A binder at this site on a bacterial OB-fold domain-containing protein had to cover exposed methionine and aromatic side chains while also satisfying nearby lysines and backbone polar groups. All structures and binding outcomes described here were predicted by computation, and none came from an assay.

Target sequence: MKTAAQSLIVLALTAFTLPSTAMSAELVTVADLHAKRSELGGKQVTVTGQVVKVNNDIMKRNFIHMQDGTGSGKTGKVIFTSQETAKVGDEISATGTVKLDVDFGMGYFYPVLVEKAAFKPAK

Starting minibinder sequence: SEKEEKLLNYILSLNDEEAEKFYKKLIKKAKEVPNDPDNYSEEAEKRFYKKFLRLMKTEEGRKEFSEIILDFFGGHKDELFKLVQ

Predicted complex (target, then binder):
């Protein structure tokens, strides 16, 4: 007796019936993000590195600064905005959307931000 | 939202001299709340001042200016509201 229709219904309730579009986040280094920023604008990226500065609760979000050992000077760090936060020294993987030329006013301007980032521990 | 309406009404009421004084207080306060000094520049502040001058010429511009500063202060809006009575 096959009630495989019941198990198919259960499988149809699983996420496999949803659009199979994977999150199309490009894995990039900090240096690459800066070098390719015009190509990456509007796209999701993932960067893995160490948190070096955190500013919480400004401009309706948190600002997390990361470095990964690539790049130099201003191209050696990238800034993420998020409703999540992190601690200085954390090793994390951050995924968010690249935005260019972000002006918050009052003299605060960001040539590159990675916005609405989600963080997870790096291995 | 009542404090936000008070802010807008205050901004709408400013004459040129009062607007300049408010702008100076605003810029000073923005540096006193948590901020990101590595992404501050005098060049960007000068661009913002020019934008302020343009926006203050019309009621629609003053509404836009109010929204910009509310967004900037975020969770520190009480510090912004202290600048207006």
């Amino acid at each position: 007796m096959k009630t495989a229709a019941q198990s198919l219904i259960v499988l149809a309730l699983t996420a496999f019936t949803l659009p199979s579009t994977a999150m199309s986040a490009e894995l990039v280094t900090v240096a690459d993000l800066h070098a390719k920023r015009s190509e990456l604008g509007g796209k999701q990226v993932t960067v893995t590195g160490q948190v070096v500065k955190v500013n919480n609760d400004i401009m309706k979000r948190n600002f997390i600064h990361m470095q990964d050992g690539t790049g130099s000077g201003k191209t050696g760090k990238v800034i993420f905005t998020s409703q999540e936060t992190a601690k200085v020294g954390d090793e994390i993987s951050a995924t968010g959307t690249v935005k260019l030329d972000v002006d918050f006013g009052m003299g605060y301007f960001y040539p590159v931000l990675v916005e609405k980032a989600a963080f997870k521990p790096a291995k | 939202s009542e404090k936000e309406e008070k802010l807008l009404n205050y901004i709408l009421s400013l004459n040129d001299e009062e607007a300049e004084k408010f702008y100076k207080k605003l810029i000073k306060k923005a540096k006193e709340v948590p901020n990101d000094p590595d992404n501050y520049s005098e060049e960007a502040e000068k661009r913002f001042y020019k934008k302020f001058l343009r926006l203050m010429k019309t009621e629609e511009g003053r509404k836009e200016f109010s929204e910009i500063i509310l967004d900037f202060f975020g969770g520190h809006k009480d510090e912004l509201f202290k600048l207006v009575q």

In the starting model, binder residues L26, I27, A30, F48, I69 and F72 gathered around target M106, while the binder loop from N35 to S41 ran along target G107 to Y110. Each design was made from the best so far, the incumbent, and compared with it. All replacements were in the binder.

With N35D in that loop, recognition of the target was predicted to improve, and the design became the incumbent. N35 had touched target Y108 and hydrogen-bonded through its backbone to target N55. D35 instead bonded through its backbone to target K53, while binder P34 took up the bond to N55. A carboxylate suits a lysine-bearing surface, but no salt bridge appeared here, so the gain may have reflected local rearrangement.

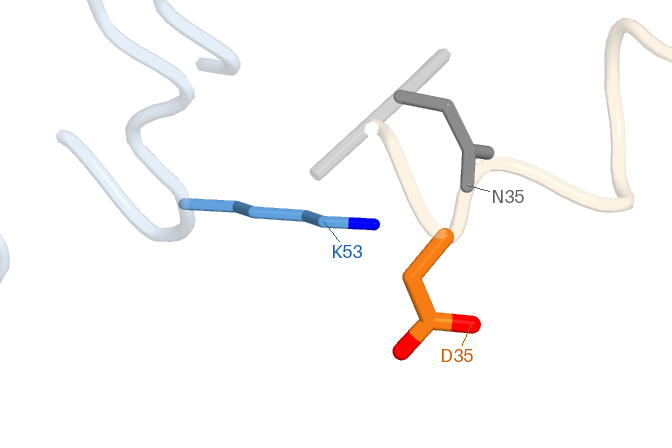
N35D near target K53, with the old binder laid onto the new pose, the old side chain gray, the new one orange and target residues blue. The close-ups each come from a single predicted structure, whose polar contacts are dashed; some don't hold up in repeat predictions, and the text doesn't count them.

Binding after A30T in helix 2 and F72I in helix 4 was predicted to be weaker. T30 retained the contacts of alanine with target M106 and Y108. I72 still reached target M59 and M106 but lost Y108, and binder I69 also left M106. Removing the aromatic ring may have loosened this hydrophobic cluster, although neither replacement was tested alone.

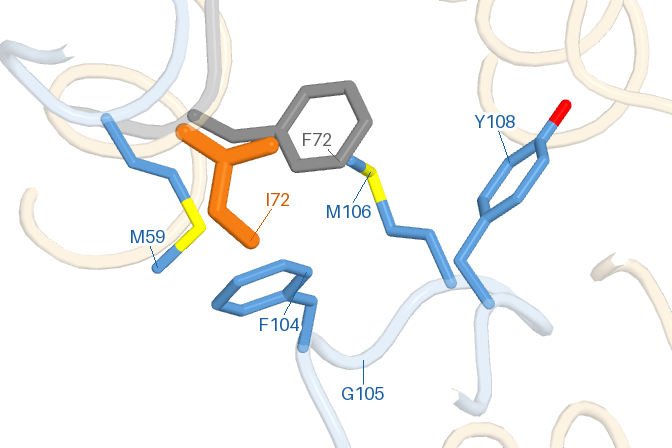
F72I beside target M59, M106 and Y108.

The loop replacements N39H and H76K together gave tighter predicted binding, and both were carried forward. Like asparagine, H39 paired with the backbone of target F109 and lay against target Y110. K76 kept the contact of histidine with target I58 but hydrogen-bonded to target N55 in place of the N56 backbone. Contacts shifted elsewhere too, and the benefit could not be assigned to either replacement.

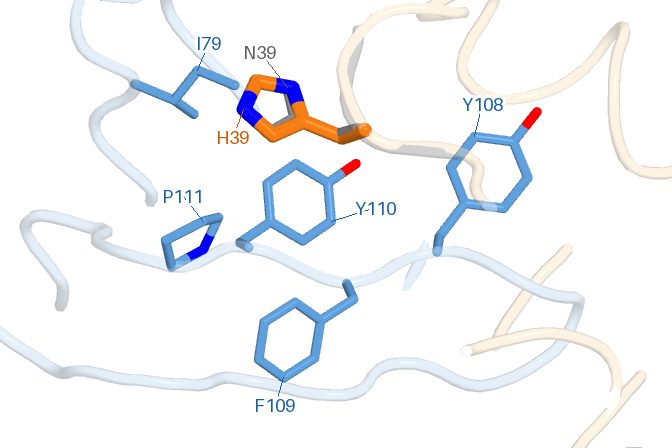
N39H beside target I79, F109 and Y110.

The H39W variant showed a loss of predicted affinity. Tryptophan preserved the interactions of histidine with target F109 and Y110 and additionally reached target K74 and P111. These contacts did not explain the loss, though the larger ring may have been harder to accommodate.

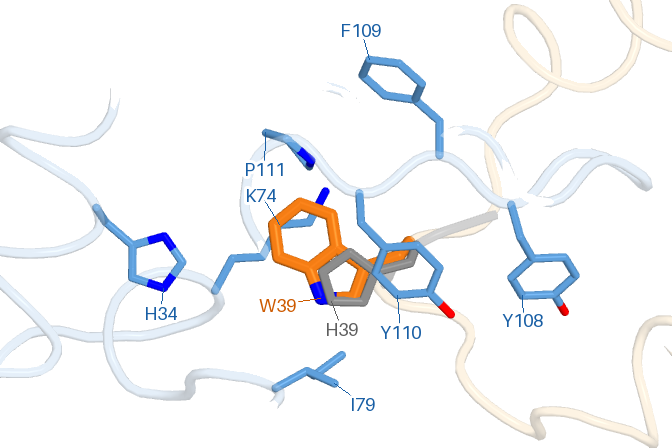
H39W among target K74, F109, Y110 and P111.

The P34M variant, altered at the end of helix 2, outperformed the incumbent in predicted binding and succeeded it. Methionine retained proline's packing against target M59 and Y108 and its backbone bond to target N55, but not the bond to target K53. Binder D36 regained its hold on target Y110, and binder F72 traded target Y108 for F104. A flexible nonpolar side chain plausibly fitted this hydrophobic patch better than a rigid ring.

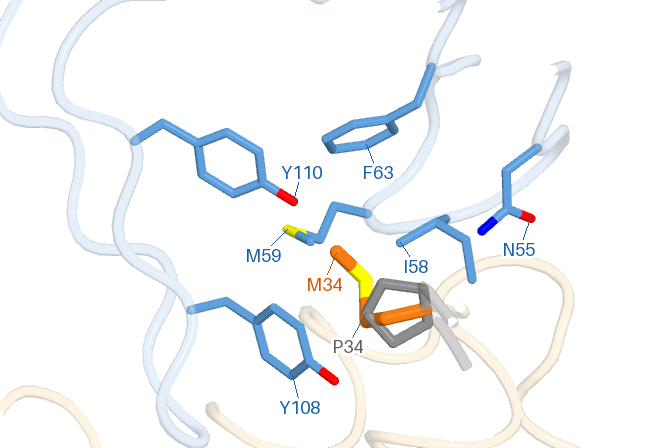
P34M beside target N55, M59 and Y108.

Judged against the incumbent, the reversion D35N left predicted binding about the same and was not kept. D35 had by then formed a salt bridge with target K53, whereas asparagine retained only the backbone hydrogen bond. The charge therefore appeared dispensable in this background.

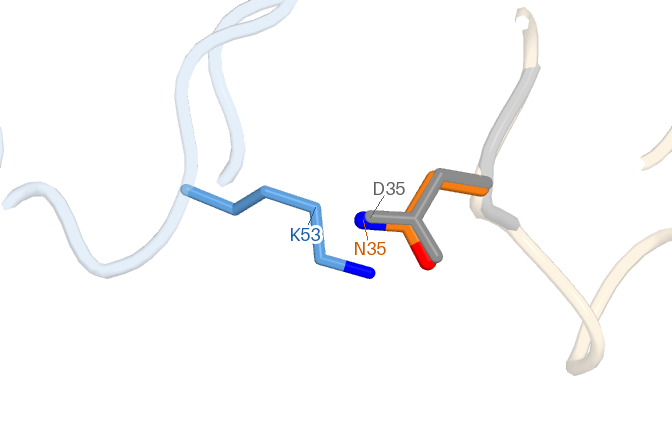
D35N beside target K53.

With E45T in helix 3, recognition was expected to continue essentially unaltered, and the incumbent stood. Both side chains only grazed target G107, consistent with a peripheral position where length and charge mattered little.

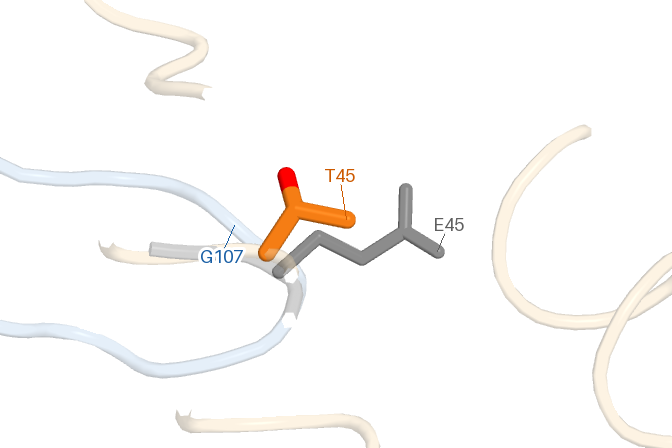
E45T near target G107.

Binding after V33T in helix 2 was modelled as about the same, so valine stayed. Threonine, similar in shape but more polar, kept the backbone bond to target N55 and gave up the packing against target I58. That nonpolar contact apparently contributed little.

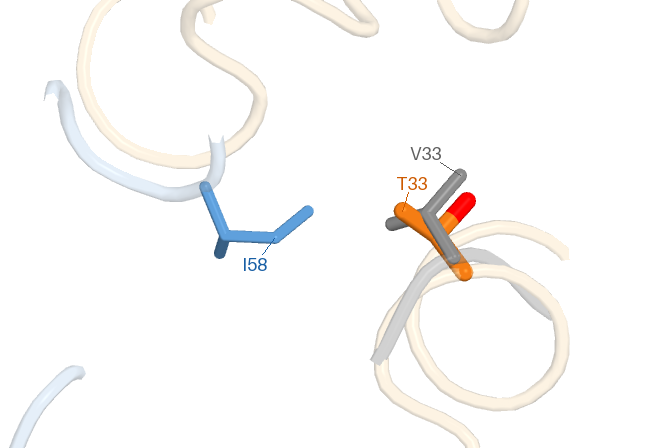
V33T near target I58.

The loop replacement Y40H was predicted to bind much like the incumbent and was not adopted. Histidine covered target G107 and Y108 as tyrosine had, and added a hydrogen bond to the backbone of target M106. Either flat ring seemed adequate, and the extra bond brought no evident advantage.

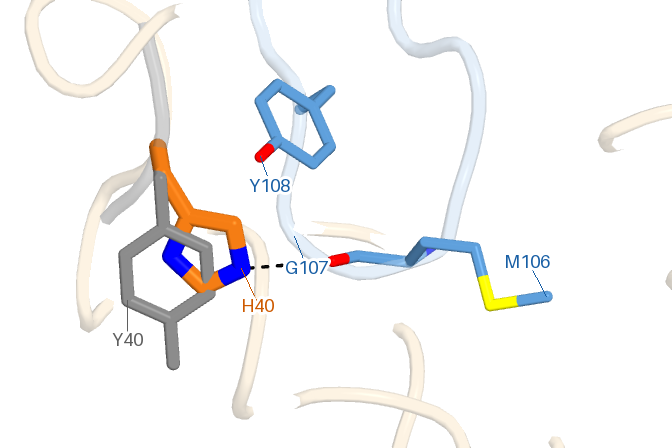
Y40H against target M106, G107 and Y108.

The variant combining A30L and K31R in helix 2 lost predicted affinity. L30 added target Y108 to the M106 contact made by alanine, but binder L26 and I27 both lost touch with M106. R31, like lysine, only brushed Y108. The bulkier leucine may have propped the helix away from the methionine, although the pairing left the cause uncertain.

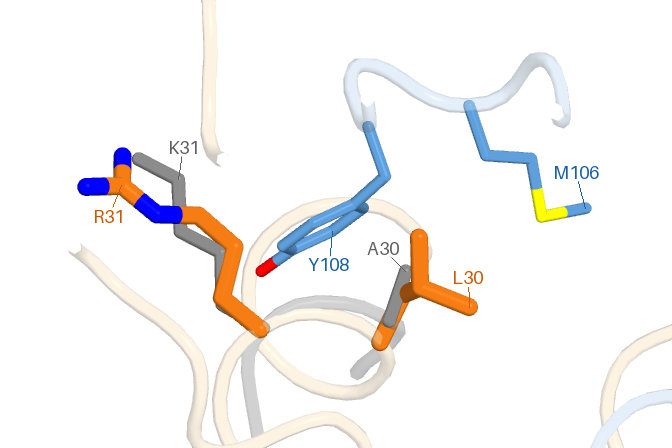
A30L and K31R near target M106 and Y108.

The K31S variant paralleled the incumbent in predicted binding and was set aside. Serine had the same marginal contact with target Y108 as lysine. This tolerance was consistent with L30 causing the preceding loss, but did not clear arginine.

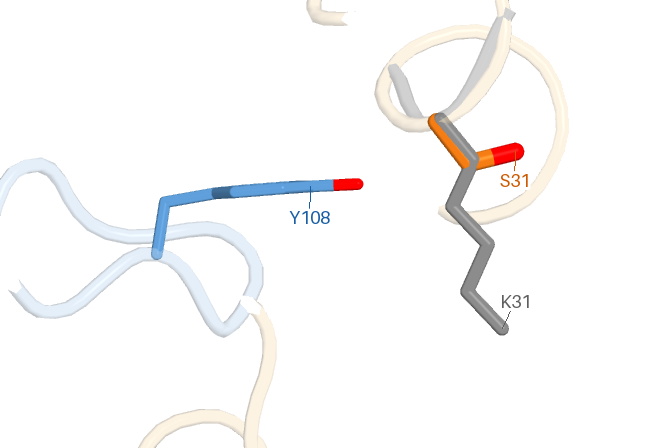
K31S near target Y108.

Relative to the incumbent, A44Y in helix 3 conferred no appreciable change in predicted binding, and alanine was retained. Tyrosine extended the contact from target G107 to D103 and F109, but the salt bridge between binder R47 and target D103 disappeared. The two effects may have cancelled.

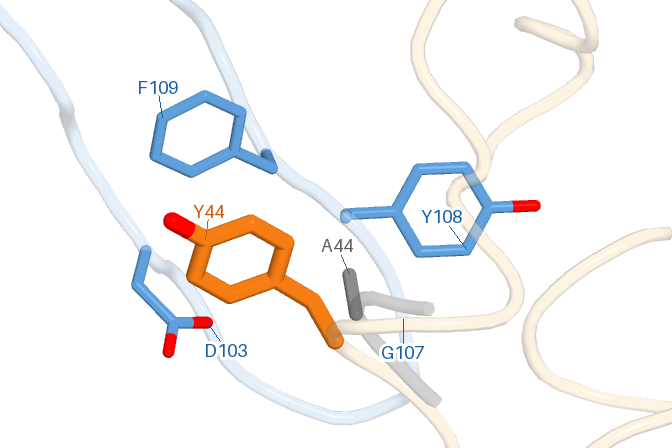
A44Y beside target D103, G107 and F109.

With D38E in the loop, recognition was predicted to stay about level, leaving the incumbent in place. Aspartate had skimmed target K74, and the longer glutamate skimmed target K77 instead. Neither acid formed a salt bridge, which probably explained the indifference.

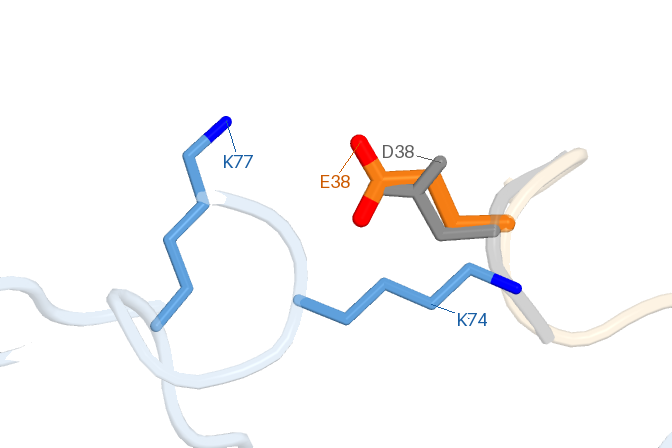
D38E near target K74 and K77.

Binding after D36L, in the same loop, was predicted to be far weaker. Aspartate had both hydrogen-bonded to and packed against target Y110. Leucine did neither and lay against target K53 and H65, while binder V33 and K76 lost their hydrogen bonds to target N55. A nonpolar side chain in these polar surroundings appeared to disrupt a wider network.

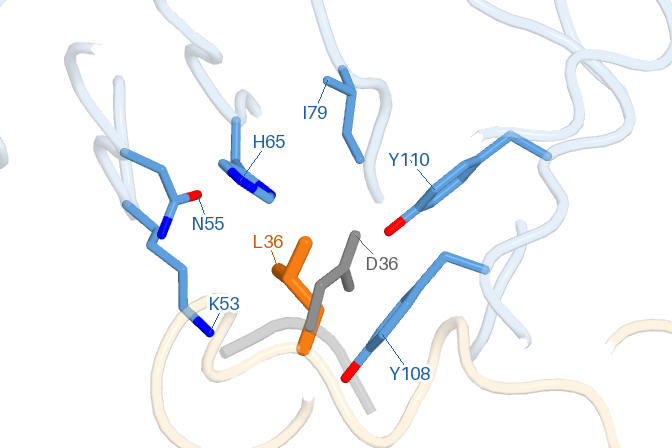
D36L among target K53, N55, H65 and Y110.

The neighboring replacement D35S was modelled as binding about as tightly as the incumbent, which was kept. Serine preserved the backbone bond to target K53 and substituted a side-chain hydrogen bond for the salt bridge. As with asparagine, a neutral polar residue seemed sufficient.

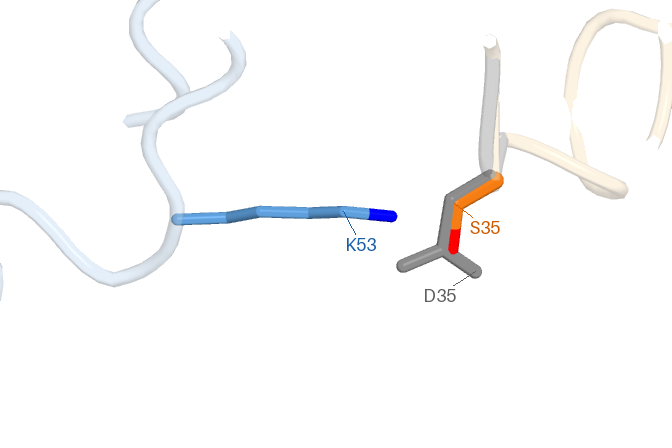
D35S beside target K53.

The variant carrying M34T and H39Y showed lower predicted affinity. T34 kept its contacts with target N55 and Y108 but no longer reached target M59. Y39 maintained those of histidine with target I79, F109 and Y110 and added P111. Either the shortened side chain at 34 or, as with tryptophan, the enlarged ring at 39 could have been responsible.

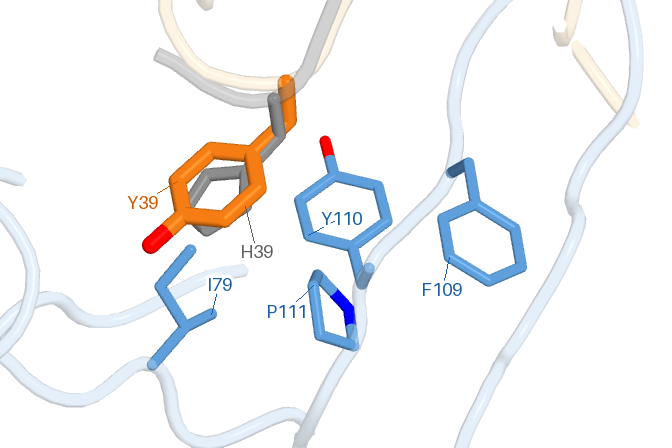
H39Y beside target I79, F109, Y110 and P111.

The best design overall carried P34M, N35D, N39H and H76K. Its predicted binding was far better than that of the starting design, and its interface was modelled with confidence.

Final sequence: SEKEEKLLNYILSLNDEEAEKFYKKLIKKAKEVMDDPDHYSEEAEKRFYKKFLRLMKTEEGRKEFSEIILDFFGGKKDELFKLVQ

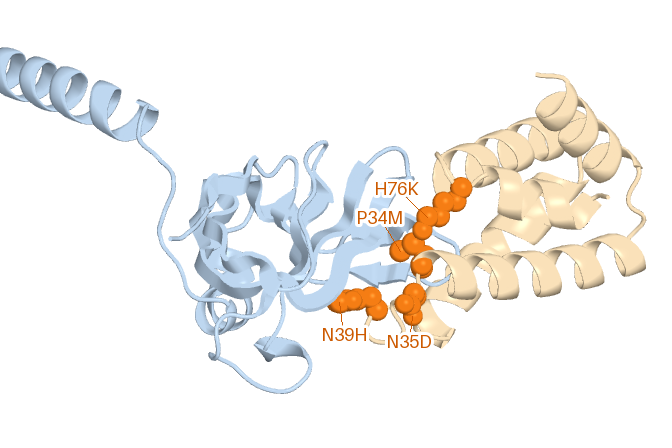
The final complex, with the target pale blue, the binder pale orange and side chains that differ from the start shown as orange spheres.

Taken together, the predictions favored a hydrophobic enclosure for target M106, built from binder L26, I27, A30, F48, I69 and F72, next to a loop whose backbone paired with target F109 and G107 through binder positions 39 and 41. Alanine at 30 and phenylalanine at 72 were the safer choices, although both were varied only in double replacements. Position 34 favored methionine against target M59 and Y108. Position 36 favored aspartate, hydrogen-bonded to target Y110, and position 35 accepted any of three small polar residues beside target K53. Histidine at 39 and lysine at 76 were favored as a pair, while binder positions 31, 33, 38, 40, 44 and 45 tolerated the single replacements tried without benefit. The predictions argued most strongly against a nonpolar side chain such as leucine at 36, and also against larger rings at 39 and, less certainly, added bulk at 30, even where these reached more of the target.